# Editing a minibinder against a bacterial SET domain methyltransferase

The starting design is an 85-residue minibinder that lies mostly against loops of its target, a bacterial SET domain-containing protein-lysine N-methyltransferase.

Starting design: QQGEDEYDVRFSFRHIPPDPDGVEEFVRALYAALLAITGDREAALARLREQLALVAPAVRFRHSDEQVRRIVDVAEATLAELAGQ

Target: MNGSAQKKLRSSVYVGECALGQGLFAGRDFGAGEEILQLTGPLISLAETISMGEQEANPLQIGIGKYIDMEEPGVFLNHSCEPNAGIVKSRTLIALSSIEAGEEIRYDYSTTMDENRWTMVCLCGAKGCRGLVQDFRLLPFELQSSYLRRGVVQEFIANKLKGAHPEA

Predicted starting complex, target first:
């Protein structure tokens, strides 16, 4: 029995219904910076993502040509242009602000995208909604800087961009 | 100008909602994005038609068969409206 399971008497997250069909929800309160979930699944290559067919857009990019074929519940994480969560250390989901039990957890997909292959129409409703979710390097410069300072950009992306963001 | 792959040519449908009004709004937003990329109405409609052919398999993992059929039906109706303007 691991210590984490004993300290949490119920699941920290759950899959529930939302306007997009299904999403990931907080099962308890989280404070800013607190770990929510480890995102799990087999490691796969770019070629393997392409061969997935119907689910090709679901993997999480964690490196150049390296992806996680995300398992439940992480595969149900939805995007927001004004997220309450972010990803650190390749596959660790953390709270960016206080999240109350029952709130949907969303991260900015662009912080993990660098393939030059995917775009997503976004109607998330956030005040700063970009309308399109694209690779990180296509975000406005100030937004890139903000995410880099907060440490919630995949490291393989951040390493490419440090020279362009000296204060980050 | 950048190379032929300057813009991502693939669109994810992970955020297409299952309700009719949401599907219509999503498809119209996708058309607007394709129009901005192509600069040509006929090219944008052709690209939209190609993308919408992929919607059913792309969303099946999170929707019931009935929701998928509704998404497809509304998306096709919206495309027909756009094409008829």
């Amino acid at each position: 029995m691991n210590g984490s399971a004993q300290k949490k008497l119920r699941s920290s997250v759950y899959v529930g219904e939302c306007a997009l069909g299904q999403g990931l929800f907080a099962g308890r309160d989280f404070g800013a910076g607190e770990e929510i979930l480890q995102l799990t699944g087999p490691l796969i290559s770019l070629a393997e993502t392409i061969s997935m067919g119907e689910q090709e857009a679901n993997p999480l990019q964690i490196g150049i040509g390296k992806y996680i074929d995300m398992e439940e519940p992480g595969v149900f994480l939805n995007h927001s242009c004004e997220p309450n969560a972010g990803i650190v250390k390749s596959r660790t989901l953390i709270a960016l602000s206080s999240i109350e039990a029952g709130e949907e957890i969303r991260y900015d997909y662009s912080t993990t995208m660098d393939e030059n292959r995917w775009t997503m129409v976004c109607l998330c409703g956030a005040k700063g909604c970009r309308g399109l979710v694209q690779d990180f390097r296509l975000l406005p410069f100030e937004l890139q800087s903000s995410y880099l300072r907060r440490g919630v950009v995949q490291e393989f992306i951040a390493n490419k961009l440090k020279g362009a963001h000296p204060e980050a | 100008q950048q190379g032929e792959d300057e813009y991502d040519v693939r669109f994810s449908f992970r955020h297409i909602p299952p309700d009719p009004d949401g599907v219509e709004e999503f498809v119209r937003a996708l058309y607007a994005a394709l129009l901005a990329i192509t600069g040509d109405r006929e090219a944008a409609l052709a690209r939209l038609r190609e993308q919408l052919a992929l919607v059913a398999p792309a969303v099946r993992f999170r929707h019931s068969d009935e929701q998928v059929r509704r998404i497809v039906d509304v998306a096709e109706a919206t495309l027909a409206e756009l094409a008829g303007q």

Binder residues Arg10 and Ser12 pair backbone to backbone with the target loop containing Thr119. The binder's first helix covers target Val121, Leu123 and Leu132, while a later loop reaches target Phe76 and Asn78. All structures and binding outcomes here are computed predictions, not measurements.

## 1. Position 9

How does the binder fare with arginine in place of Val9, in its first loop?

Result: The candidate ranks better and becomes the running best. Valine only grazes target Arg117, and arginine grazes both Arg117 and Thr119. Such light contacts do not explain the predicted gain.

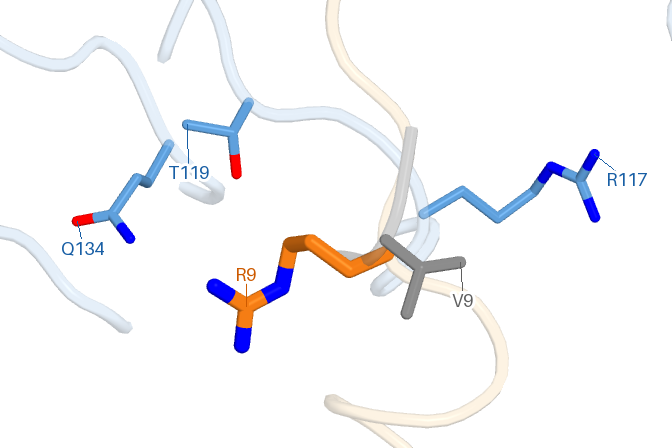
Arginine (orange) in place of Val9 (gray), with target Arg117, Thr119 and Gln134 (blue). Here and below, any dashes link polar atoms that lie close in one sampled model; the text counts only contacts that most of the models share.

## 2. Position 62

What follows from phenylalanine in place of Arg62, in the loop after the binder's second helix?

Result: A large predicted loss, so arginine stays. Arg62 hydrogen-bonds to target Asn78 and the backbone of Gln22, and a phenyl ring has no equivalent donors. That is a plausible cause, though the candidate cannot be placed reliably on the target.

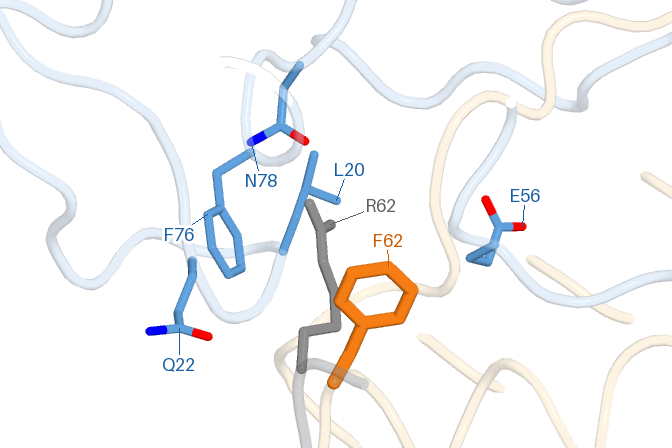
Phenylalanine in place of Arg62, overlaid on the earlier pose, with target Gln22, Phe76 and Asn78.

## 3. Position 58

What does lysine in place of Ala58 do in the binder's second helix?

Result: The edit is predicted to be neutral and is not kept. Alanine brushes target Glu54 and Gln55, whereas lysine rests against Glu54. Despite their opposite charges, no salt bridge appears.

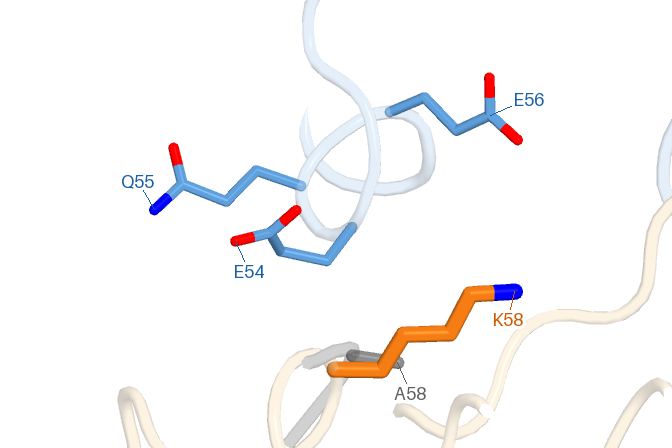
Lysine in place of Ala58, with target Glu54, Gln55 and Glu56.

## 4. Position 9

How does glutamate in place of Arg9 compare with the running best?

Result: It ranks far worse, and Arg9 remains. Glutamate still grazes target Arg117 but no longer reaches Thr119. The charge reversal may matter, yet the nearby Arg117 should welcome an acid, so the contacts leave this loss unexplained.

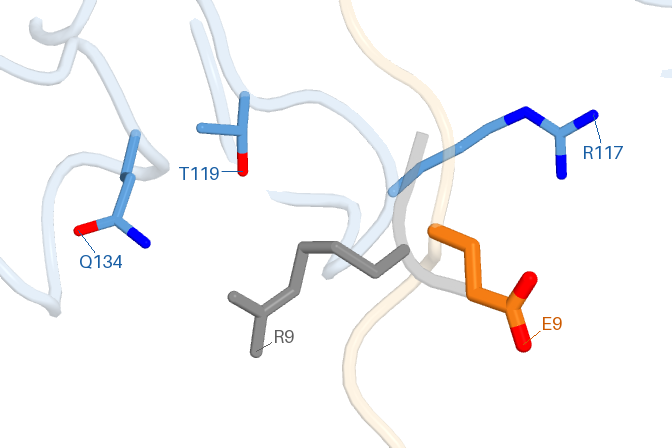
Glutamate in place of Arg9, with target Arg117, Thr119 and Gln134.

## 5. Position 18

What happens with asparagine in place of Pro18, in the loop before the binder's first helix?

Result: The calculation favors this candidate, making it the running best. Proline lies against target Leu20, while asparagine lies against Ala19 and pairs with its backbone. Unlike proline, asparagine has a backbone NH and can flex, which may permit this pairing. Elsewhere, binder His63 gains hydrogen bonds to the backbone of target Leu20 and Gly21, and binder Phe26 loses its packing against target Leu123.

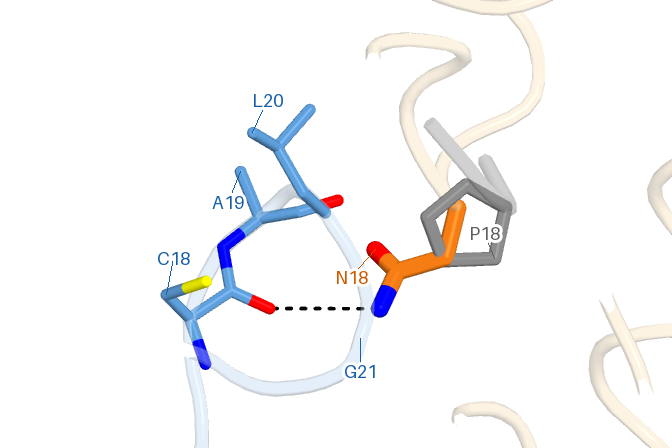
Asparagine in place of Pro18, with target Ala19, Leu20 and Gly21.

## 6. Position 26

What is the effect of leucine in place of Phe26, in the binder's first helix?

Result: It is predicted to be strongly deleterious and is dropped. Leucine keeps the contact with target Val121 and adds Leu123, but binder Ala29 and Ala33 lose their packing against target Val121 and Leu132, respectively. The aromatic ring may seat the helix in a way leucine cannot.

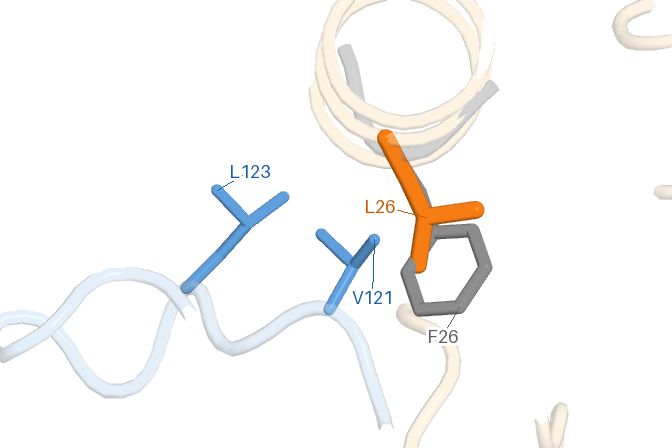
Leucine in place of Phe26, with target Val121 and Leu123.

## 7. Position 61

How does valine in place of Phe61 fare, just beyond the binder's second helix?

Result: The candidate ranks worse, so Phe61 stays. The ring nestles against target Gln55, Asn58 and Phe76, whereas valine merely skims Gln22 and Gln55. Valine is also hydrophobic, but probably too short to fill this space.

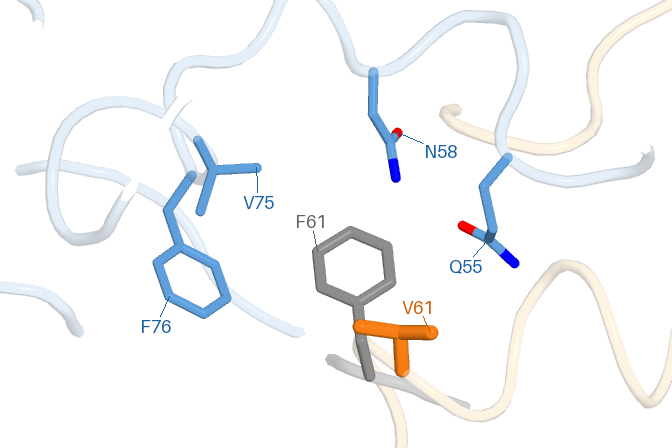
Valine in place of Phe61, with target Gln55, Asn58 and Phe76.

## 8. Position 30

What comes of serine in place of Leu30, in the binder's first helix?

Result: A predicted loss, and the edit is set aside. Leucine presses against target Val121, which the small, polar serine hardly reaches. Poorer hydrophobic coverage is the likely cost.

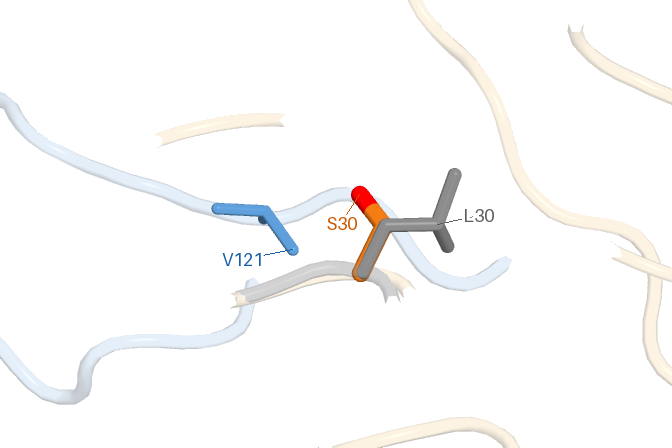
Serine in place of Leu30, with target Val121.

## 9. Position 56

Where does a candidate rank with glycine in place of Ala56, in the binder's second helix?

Result: About level with the running best, which stands. Neither residue has a steady contact with the target, which probably explains why removing the methyl group matters little.

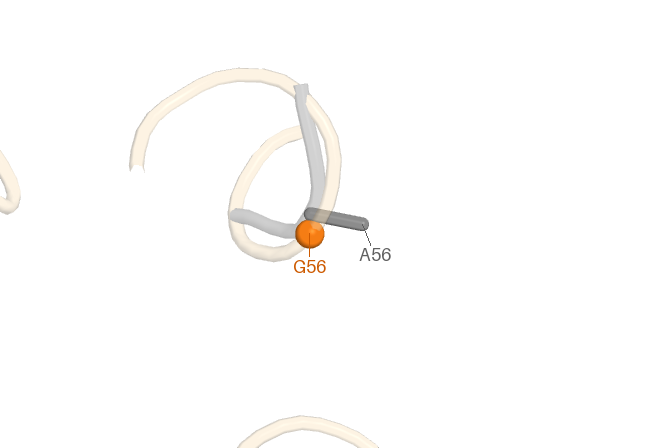
Glycine in place of Ala56, with no target residue near enough to draw.

## 10. Position 26

How does the binder's first helix respond to glutamate in place of Phe26?

Result: The calculation strongly disfavors the edit, and phenylalanine remains. No trustworthy pose emerges, so the new contacts are unknown. A charged group is presumably a poor substitute for a nonpolar ring against target Val121.

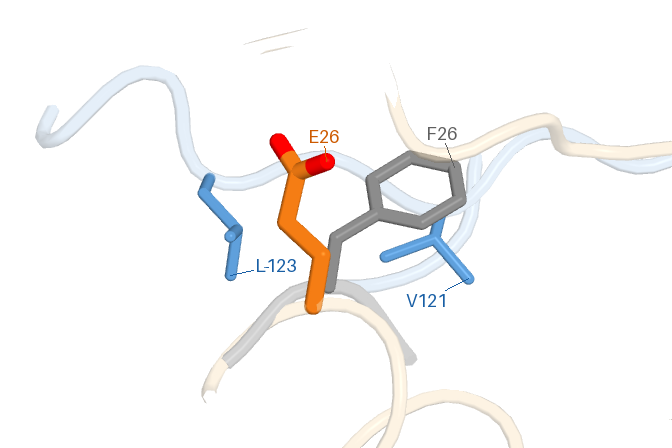
Glutamate in place of Phe26, overlaid on the earlier pose, with target Val121 and Leu123.

## 11. Position 12

What does alanine in place of Ser12 do in the binder's first loop?

Result: It ranks worse and is not kept. Both residues contact target Trp118 and Met120 and pair with the Thr119 backbone, so their own contacts do not explain the difference. Others shift, including a loss of packing between binder Arg10 and target Arg117, so the hydroxyl may help shape the loop.

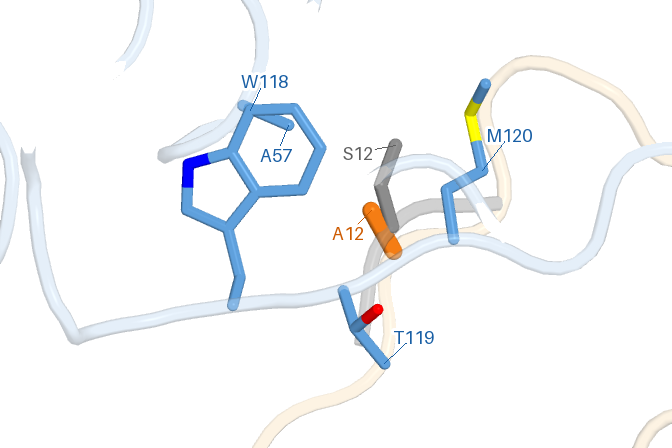
Alanine in place of Ser12, with target Trp118, Thr119 and Met120.

## 12. Position 10

What happens in the same binder loop with aspartate in place of Arg10?

Result: The edit is predicted to be deleterious, so Arg10 stays. Arginine forms a salt bridge with target Glu56, pairs with the backbone of Arg117 and Thr119, and lies against Trp118 and the like-charged Arg117. Aspartate keeps only the Thr119 pairing. It is probably too short to pack, and its charge cannot complement Glu56.

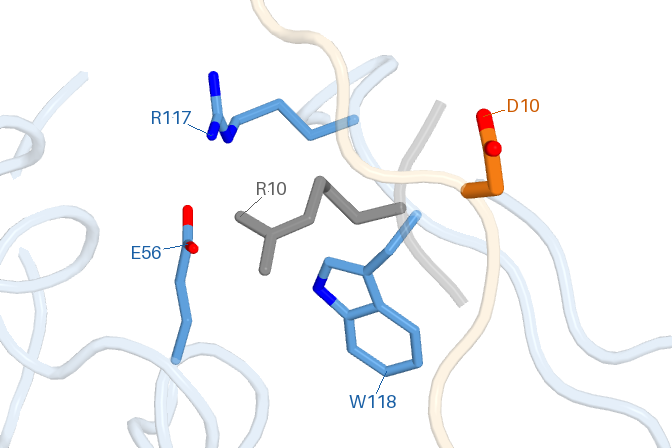
Aspartate in place of Arg10, with target Glu56, Arg117 and Trp118.

## 13. Position 11

How does tryptophan in place of Phe11 fare, next along the binder loop?

Result: The ranking is essentially unchanged, and Phe11 is retained. Either ring rests on target Thr119, so the larger one appears to fit without finding a new partner.

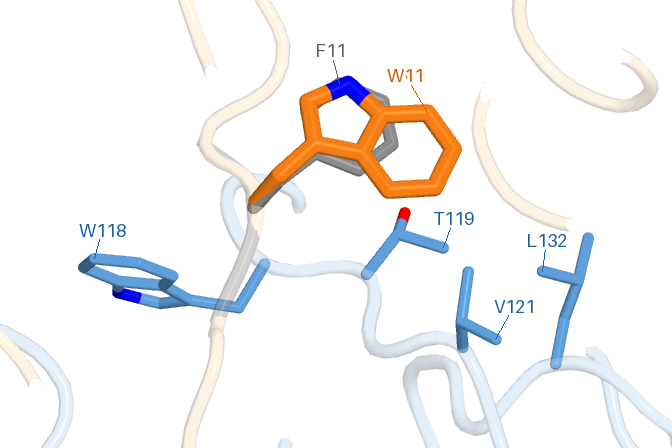
Tryptophan in place of Phe11, with target Trp118, Thr119 and Val121.

## 14. Position 10

What is the effect on the binder of glutamine in place of Arg10?

Result: A predicted loss leaves the running best unchanged. Glutamine preserves the backbone pairing and the contact with target Trp118, but gives up the Glu56 salt bridge and the packing against Arg117. Aspartate loses these too, suggesting that arginine's charge and reach matter beyond its backbone.

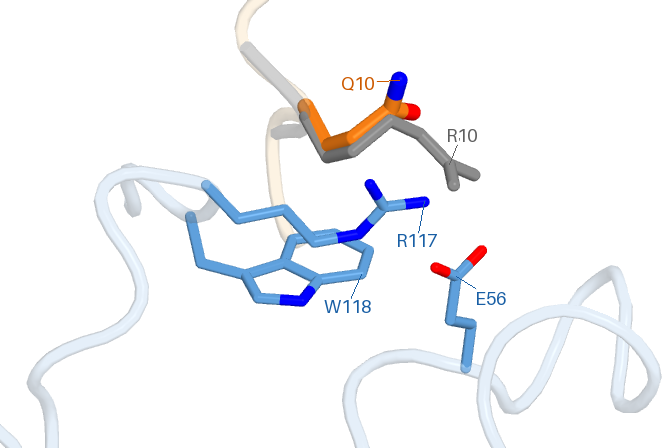
Glutamine in place of Arg10, with target Glu56, Arg117 and Trp118.

## 15. Position 5

What follows from glutamine in place of Asp5, near the binder's N-terminus?

Result: The edit is predicted to be neutral and is not adopted. Both residues hydrogen-bond to target Asn116, so the negative charge seems dispensable. Hydrogen bonds elsewhere, including that between binder Arg9 and target Thr119, disappear without evident cost.

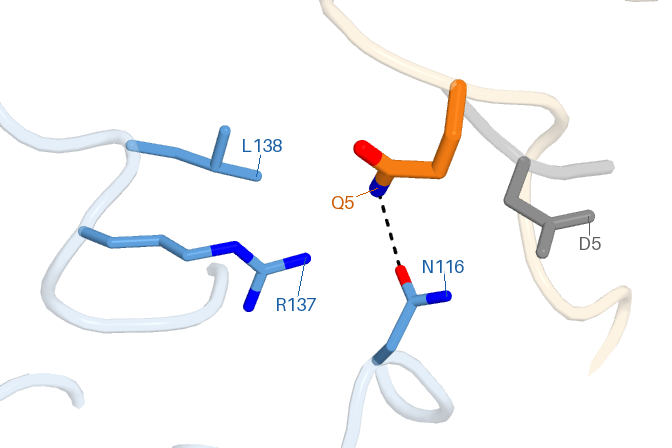
Glutamine in place of Asp5, with target Asn116, Arg137 and Leu138.

## What this target wants from a binder

The overall best design carries arginine in place of Val9 and asparagine in place of Pro18. It ranks far better than the start, and its interface is predicted with confidence.

Final design: QQGEDEYDRRFSFRHIPNDPDGVEEFVRALYAALLAITGDREAALARLREQLALVAPAVRFRHSDEQVRRIVDVAEATLAELAGQ

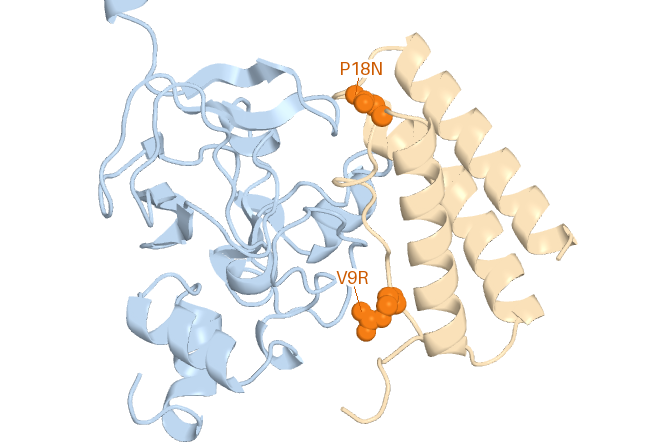
The final complex, with the target pale blue, the binder pale orange and the changed side chains as orange spheres.

In the binder's first loop, the predictions favor arginine at 9, arginine at 10 facing target Glu56, serine at 12 paired with target Thr119, and asparagine at 18 paired with target Ala19. Binder Arg14 and His15 also hydrogen-bond to the target, but are untested.

Against target Val121, they favor bulky nonpolar side chains: phenylalanine at binder position 26 and leucine at 30. Near target Phe76 and Asn78, they favor an aromatic ring at 61 and hydrogen-bonding arginine at 62.

The predictions argue against acids at binder positions 9, 10 and 26, glutamine at 10, alanine at 12, smaller side chains at 26, 30 and 61, and phenylalanine at 62. The edits tried at 5, 11, 56 and 58 make little predicted difference.